A binder for this site on a YkgJ family cysteine cluster protein has to fit a surface made largely of loops, where exposed backbone, aromatic rings and charged side chains lie close together. Any polar group it covers gives up water and needs a partner in return. All structures and binding outcomes here were computed, not measured.

Target sequence: MFADLPQLVPQKICLSCQGCGRFKDARSVWRPKVAPGELEDNEHKNDLTWALGADGYLKTIKVQDQNRCAFLNLETNKCGVYSGRPLECRLYPFLLTRSPSEKNGRVTVSVHLSCLYVQQSRYSAEFEKYTDALKAYLSGEERARFLRNNPVLAGDYSEYRDEIEELFTLEPA

Starting minibinder, 67 residues: MSEKEAEEMVDEVEKLLEEGRYEEGKELFKKLQKLRTEFMSKFNKEERKEFRPIWKRMRKIQRRLAQ

Predicted starting complex, target first:
């Protein structure tokens, strides 16, 4: 469903960056979330099923003193299930957020302020063009229905307002 | 680059912009962004929180320069 979403951040930047897939603790709020529907017809279904906790988050593993995504190759900085990445990983540096105060339970698309590409390019024409395209992409009938049916994908990050910026709200389908 | 060094560069960029020396300020800001990106690349998302104060000031400058 989301395999045709182009990446905003150039791969070269991500391969040299240690910001993603590494966590302070095993229960970090920044762990990827996965909807059960993303496992169907996924070529990495068995691996993702193994790693998916009952809380909807991918489990971490501890390597020495670092908690990391189970699929992160620390030597290459690449994801071992890249072709089957869940939506949250495909959206990076964007994320789905919701506010308890939203009357209609609408999903907001926000951006990780810790992302180095975002820090360099947040106000560029390229970022704005991609954001407009992303809004249209996620507003498609099938995708909007998927998001509505999988509320786990939109996290409550009210305690982390300094770490995200809200960009736009998706309309209810 | 240390937080002190980053703060000094931010101070200089802000000063240049306040003095109306926009091209000099923009050029120095580009250098600061490059150095900061290289420094920040070795930290994870949660470790980067310690560097938020300088980043907030740089984001304000970036927004101003985009206008």
């Amino acid at each position: 469903m989301f395999a045709d979403l182009p990446q905003l951040v150039p791969q070269k930047i991500c391969l040299s960056c240690q910001g993603c897939g590494r966590f302070k603790d095993a229960r970090s709020v920044w762990r990827p979330k996965v909807a059960p529907g993303e496992l169907e017809d996924n070529e990495h279904k068995n691996d993702l099923t193994w790693a998916l906790g009952a809380d909807g988050y991918l489990k971490t593993i501890k390597v020495q003193d670092q908690n990391r995504c189970a699929f992160l190759n620390l030597e290459t900085n690449k994801c071992g299930v890249y072709s089957g990445r869940p939506l949250e990983c495909r959206l990076y540096p964007f994320l789905l957020t919701r506010s308890p105060s939203e009357k209609n339970g609408r999903v907001t698309v926000s951006v990780h302020l810790s992302c180095l590409y975002v820090q360099q390019s947040r106000y560029s024409a390229e970022f704005e063009k991609y954001t407009d395209a992303l809004k249209a992409y996620l507003s498609g009938e099938e995708r909007a229905r998927f998001l509505r049916n999988n509320p786990v994908l939109a996290g409550d990050y009210s305690e982390y307002r300094d770490e995200i910026e809200e960009l736009f709200t998706l309309e209810p389908a | 680059m240390s937080e002190k060094e980053a703060e000094e560069m931010v101070d200089e960029v802000e000063k240049l912009l306040e003095e109306g020396r926009y091209e000099e300020g923009k050029e120095l800001f580009k250098k600061l962004q490059k150095l900061r990106t290289e420094f920040m690349s070795k930290f994870n998302k949660e470790e980067r929180k310690e560097f938020r104060p300088i980043w907030k000031r740089m984001r304000k400058i970036q927004r101003r320069l985009a206008q």

The first design changed binder Lys45 to Phe and Lys49 to His, both in helix 3. Lys45 had touched target Trp30 and made a backbone hydrogen bond with Gly19, while Lys49 grazed target Glu163. This binder was predicted to engage the target far more tightly than the start, and became the baseline. Phe45 nestled among target Gly19, Cys20, Trp30, Tyr92 and His112, and His49 met target Tyr160 and hydrogen-bonded to Glu163. Filling an aromatic pocket and securing its polar edge could both have helped.

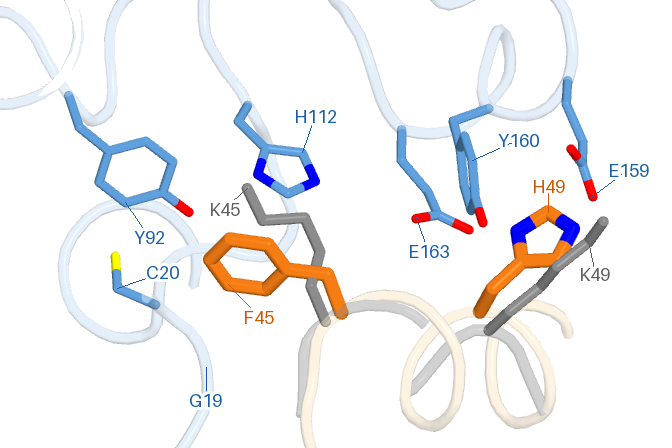
Lys45 to Phe and Lys49 to His, with old side chains gray, new ones orange, and target residues including Tyr92, His112 and Glu163 blue. Throughout, dashed lines are the polar contacts of just the one model drawn; only those that persist from model to model count as bonds in the text.

Next, binder Arg52 went to Tyr and Gln62 to Ser. Arg52 had skimmed target Asp162 and Glu163, and Gln62 had touched target Tyr123 and hydrogen-bonded to the Gln119 backbone. The variant was expected to bind less strongly. Tyr52 bonded to the target's Asp162 backbone, but Ser62 kept only the Tyr123 contact, perhaps being too short to reach Gln119.

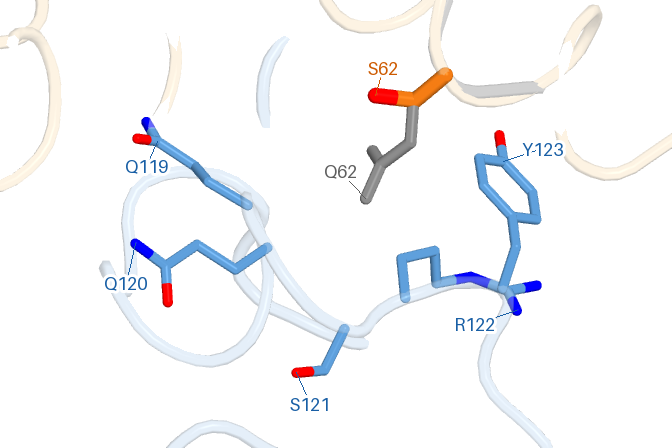
Gln62 to Ser beside target Gln119 and Tyr123.

Changing binder Phe45 to Ile and Glu46 to Asn altered the pocket residue and its neighbor, which had hydrogen-bonded to target Ser28 and the Lys24 backbone. Predicted binding was far lower. The binder could not be placed reliably, so contacts offered no explanation.

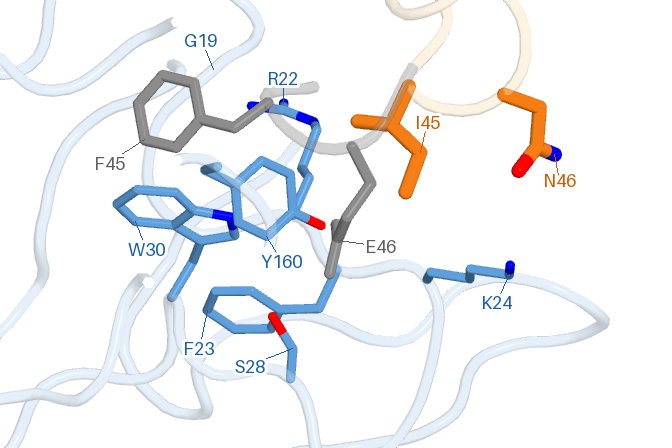
Phe45 to Ile and Glu46 to Asn, overlaid on the baseline pose near target Lys24, Ser28 and Trp30.

Binder Phe43, a loop residue brushing target Gln18 and Gly19, was changed to Met, and Lys56, salt-bridged to target Asp162, to Arg. The modelled binder engaged the target more tightly than the baseline and replaced it. Met43 remained peripheral and Arg56 kept the bridge, while binder His49 gained a hydrogen bond to the target's Glu159 backbone. With other contacts both gained and lost, the cause was unclear.

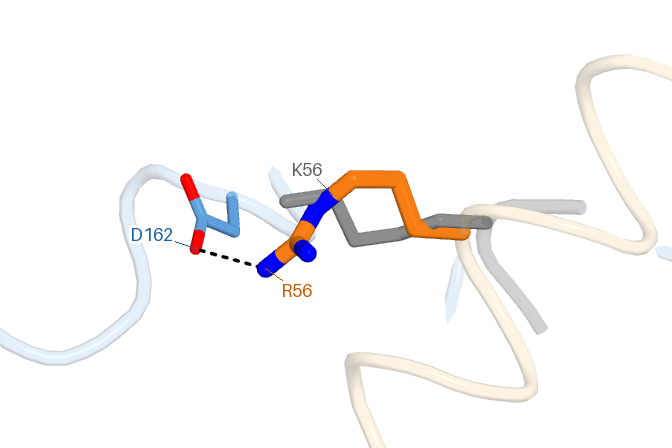
Lys56 to Arg opposite target Asp162.

The next design changed binder His49 to Glu and Arg59 to Thr. His49 had contacted target Glu159, Tyr160 and Glu163, and Arg59 had reached target Leu113 and the Asp162 backbone. The variant was predicted to bind less strongly. Glu49 hydrogen-bonded to target Trp30 but sat close to Glu163, and Thr59 traded its old partners for target Tyr123. Repulsion between the carboxylates plausibly contributed.

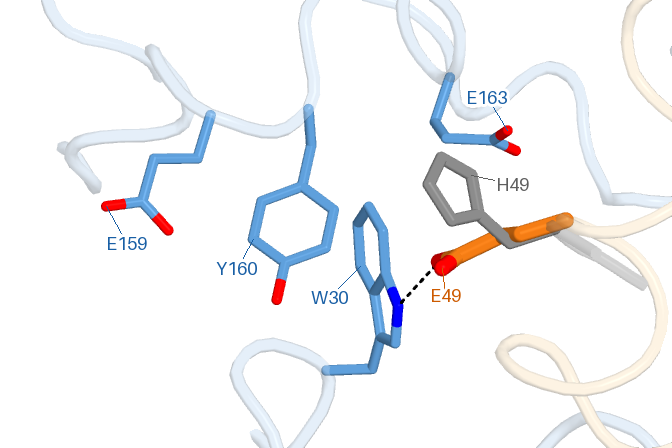
His49 to Glu near target Trp30, Tyr160 and Glu163.

Binder Arg36, resting against target Gln119 from helix 2, went to Asn, and the pocket-filling Phe45 to Ala. Computed binding was much lower. Asn36 hydrogen-bonded to Gln119, but Ala45 touched only target Trp30. A methyl group presumably left most of the pocket empty.

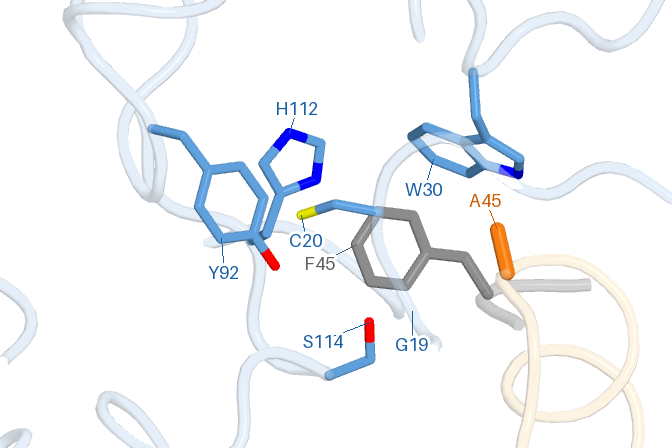
Phe45 to Ala among target Trp30, Tyr92 and His112.

Binder His49 to Asn was paired with Arg63 to Met. His49 had hydrogen-bonded to target Glu163 and the Glu159 backbone, and Arg63 to target Tyr123. This binder was predicted to engage far less tightly than the baseline. Asn49 still touched Glu163 and Met63 still touched Tyr123, but those hydrogen bonds were gone, as was the contact with target Tyr160. Proximity alone seemed a poor substitute.

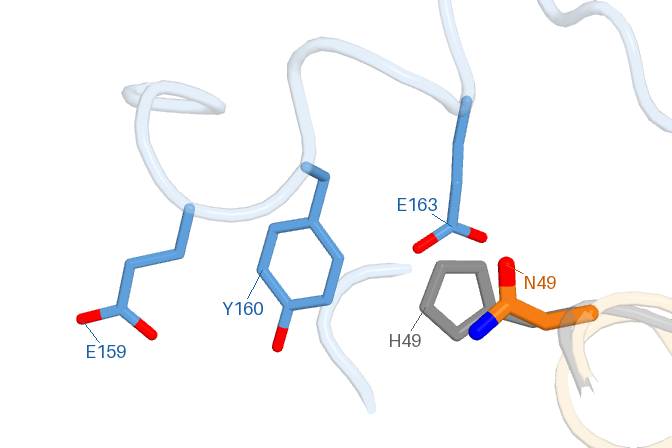
His49 to Asn beside target Glu159, Tyr160 and Glu163.

Binder Ser41 was then changed to Pro and Phe45 to Tyr. Ser41, in helix 2, had made a backbone hydrogen bond with target Gln18, next to the pocket holding Phe45. The variant was expected to bind much less strongly. Pro41 kept that bond, but Tyr45 lay outside the pocket, against target Arg22 and Phe23. Proline may have strained the helix, or the added hydroxyl may have fitted poorly.

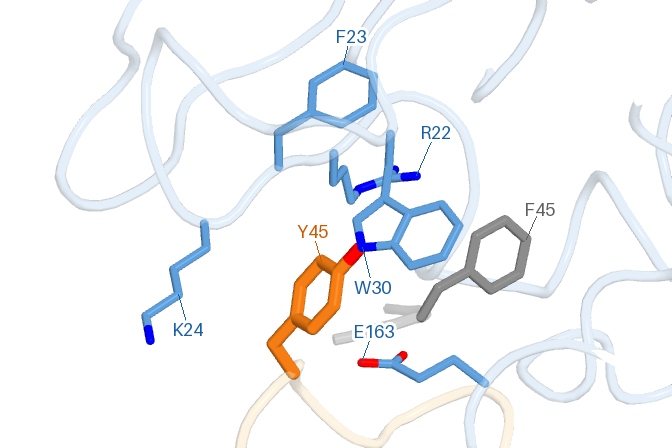
Phe45 to Tyr near target Arg22 and Phe23, with the baseline binder overlaid on the new pose.

Another design changed binder Thr37 to Leu and Trp55 to Arg. These had made only glancing contact with target Leu116 and Glu163, respectively. Predicted binding was higher, and this became the baseline. Leu37 lay against target Leu116, Gln119 and Gln120, while Arg55 touched target Ser114 and formed a salt bridge with Glu163. Better nonpolar packing, complementary charge or both could account for the gain.

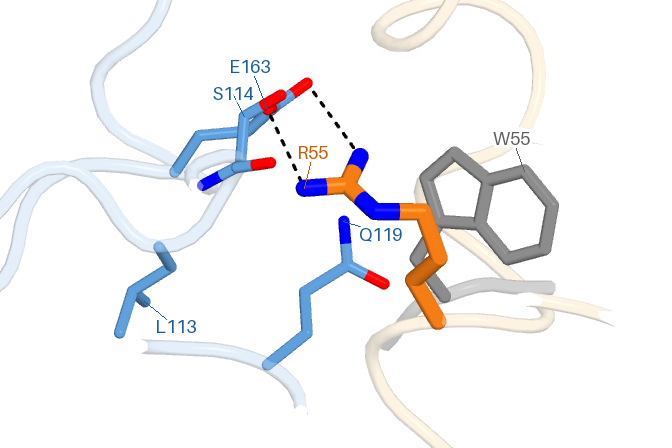
Trp55 to Arg near target Ser114 and Glu163.

Binder Phe45, in the pocket, went to Gly, and Gln62, hydrogen-bonded to the backbone of target Gln119 and Gln120, went to Lys. The modelled binder engaged far less tightly than the baseline. Gly45 made just a backbone bond to target Gly19, and Lys62 lost the bond to Gln119. The vacant pocket was a likely cost, as was glycine's tendency to loosen helices.

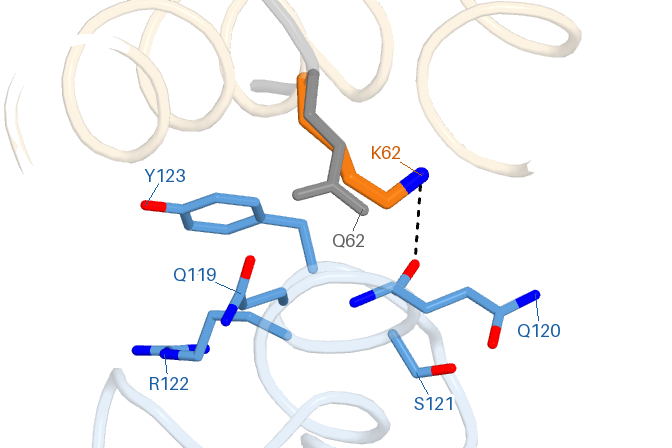
Gln62 to Lys beside target Gln119, Gln120 and Tyr123.

Next came binder Arg59 to Lys and Arg63 to Ile. Both arginines had leaned on target Tyr123, and Arg59 also on Leu113. The variant was predicted to bind less strongly. Those contacts survived, and Lys59 even added a salt bridge to target Glu165, so the contacts did not readily explain the decline.

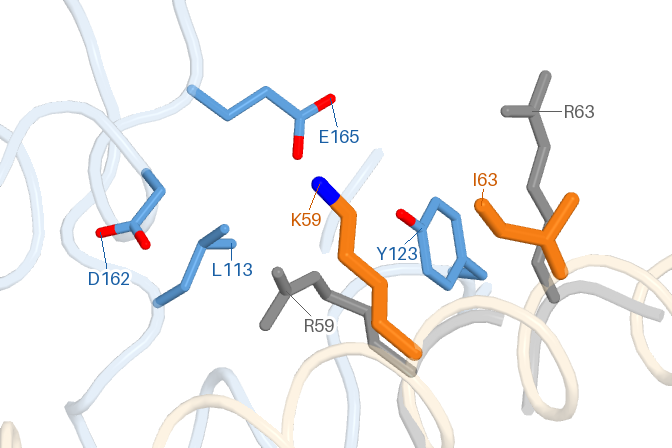
Arg59 to Lys and Arg63 to Ile near target Leu113, Tyr123 and Glu165.

Binder Arg48 to His was also tried with Arg59 to Lys. Arg48 had hydrogen-bonded to the target's Ser114 backbone and touched Leu116, while Arg59 lay against target Leu113 and Tyr123. Computed binding was far lower. Lys59 again bridged to target Glu165. His48 kept the backbone bond but left Leu116, and binder Phe45 and His49 parted from target Trp30 and Tyr160. The shorter residue at 48 may have unsettled its neighbors.

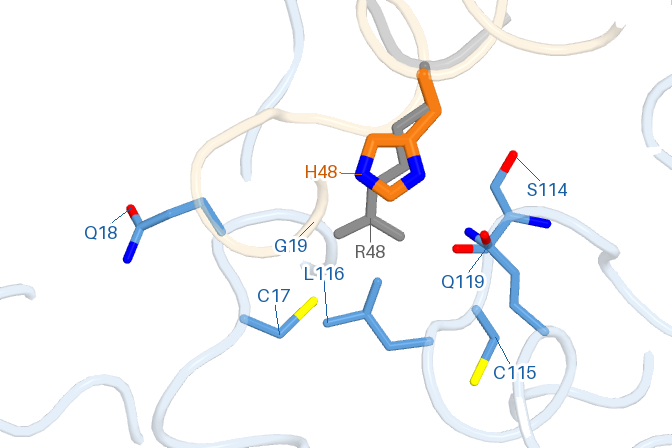
Arg48 to His beside target Ser114 and Leu116.

Binder Phe45 went to Leu and His49 back to Lys, replacing the rings in the pocket and beside target Tyr160 and Glu163. This binder was expected to engage much less tightly than the baseline. Leu45 reached target Gly19, Tyr92 and Ser114 but missed Cys20, Trp30 and His112, and Lys49 hardly met Glu163. Hydrophobicity and positive charge apparently could not stand in for shape.

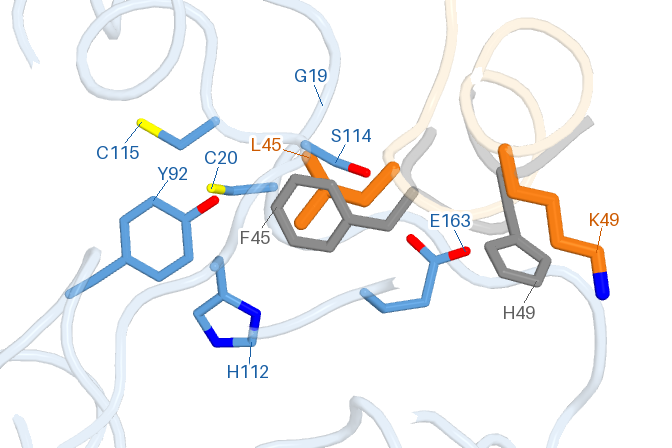
Phe45 to Leu and His49 to Lys with target Gly19, Tyr92 and Glu163.

The following design changed binder Glu46 to Phe and His49 to Asn. Glu46 had touched target Lys24 and Trp30 and hydrogen-bonded to Ser28, as His49 had to target Glu163. The variant was predicted to bind far less strongly. Phe46 rested on target Phe23 and Lys24, Asn49 made little contact, and binder Phe45 lost target Trp30. Giving up these polar links probably outweighed the new ring contact.

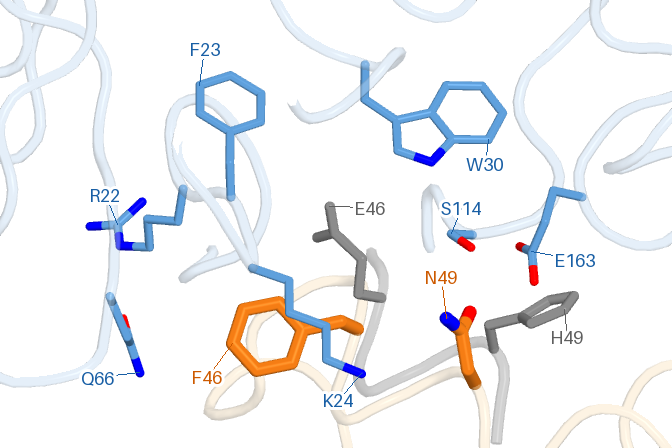
Glu46 to Phe and His49 to Asn with target Phe23, Lys24 and Glu163.

Binder Arg55, contacting target Ser114 and Glu163, was changed to Lys, and Arg63, against target Tyr123, to Ile. Modelled binding was lower. Lys55 kept the salt bridge without reaching Ser114, and Ile63 still touched Tyr123. Arginine's broad, flat end may have served better at either position.

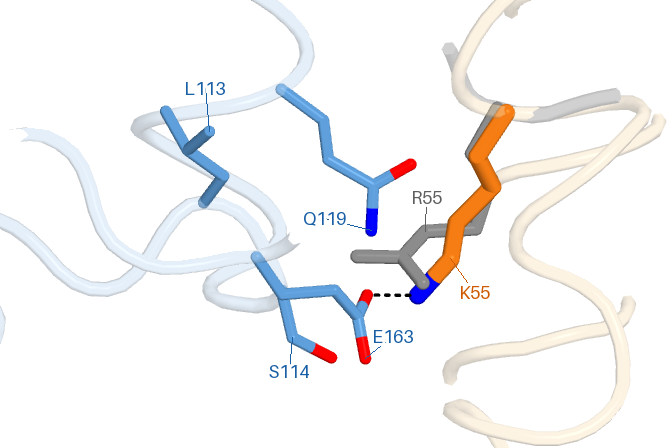
Arg55 to Lys near target Ser114 and Glu163.

Binder Gln62 then went to Lys and Arg63 to Asn. Both had touched target Tyr123, with Gln62 also bonding to the Gln119 and Gln120 backbone. This binder was predicted to engage far less tightly than the baseline. Only the bond to Gln119 disappeared, which hinted that glutamine fitted better but hardly explained so large a drop.

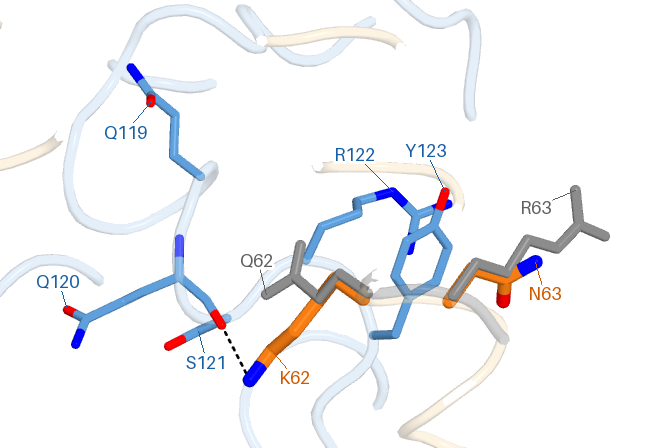
Gln62 to Lys and Arg63 to Asn beside target Gln119, Gln120 and Tyr123.

Binder Phe45, in the pocket, and Arg48, against target Ser114 and Leu116, were each changed to Tyr. The variant was expected to bind much less strongly. Tyr45 hydrogen-bonded to target Tyr92 but missed Trp30 and His112, Tyr48 lacked the bond to the Ser114 backbone, and binder His49 lost target Tyr160 and Glu163. Accommodating the tyrosines seemingly pulled His49 out of position.

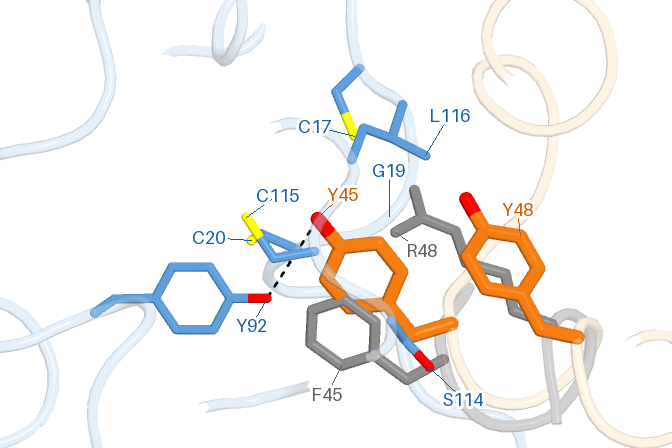
Phe45 to Tyr and Arg48 to Tyr among target Tyr92, Ser114 and Leu116.

The best design overall carried Thr37 to Leu, Phe43 to Met, Lys45 to Phe, Lys49 to His, Trp55 to Arg and Lys56 to Arg. Its interface was modelled with confidence, and its predicted binding far exceeded that of the start.

Its sequence: MSEKEAEEMVDEVEKLLEEGRYEEGKELFKKLQKLRLEFMSKMNFEERHEFRPIRRRMRKIQRRLAQ

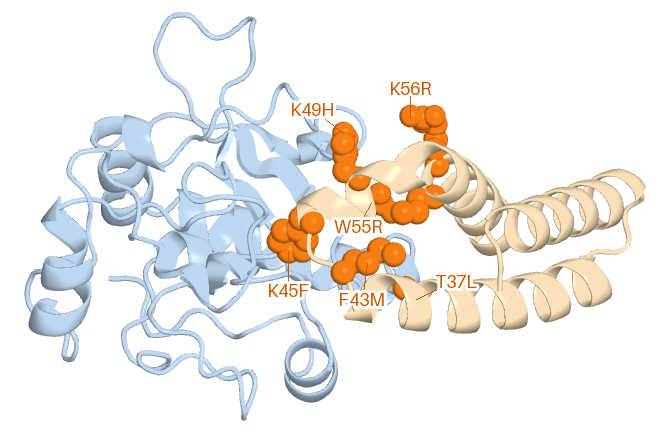
The final complex, with the target pale blue, the binder pale orange and the changed side chains as orange spheres.

Because changes came in pairs, the preference at any single position remained an inference. Most consistently, the predictions favored Phe at binder position 45, in the pocket lined by target Trp30, Tyr92 and His112, with His at 49 against target Tyr160 and Glu163. Around them, they favored hydrogen bonds from binder Glu46 to target Ser28, and from binder Arg48 and Gln62 to the target backbone. They also favored arginines at binder positions 52, 55 and 56 facing the acidic target Asp162 and Glu163, arginines at 59 and 63 along target Tyr123, and a nonpolar Leu at 37 against target Leu116.

The predictions disfavored designs with a small, aliphatic or hydroxyl-bearing residue at binder position 45, with Glu, Asn or Lys at 49, or with shorter replacements for the interface arginines. A new salt bridge or hydrogen bond did not by itself ensure stronger predicted binding, and had to be weighed against what the rest of the interface gave up.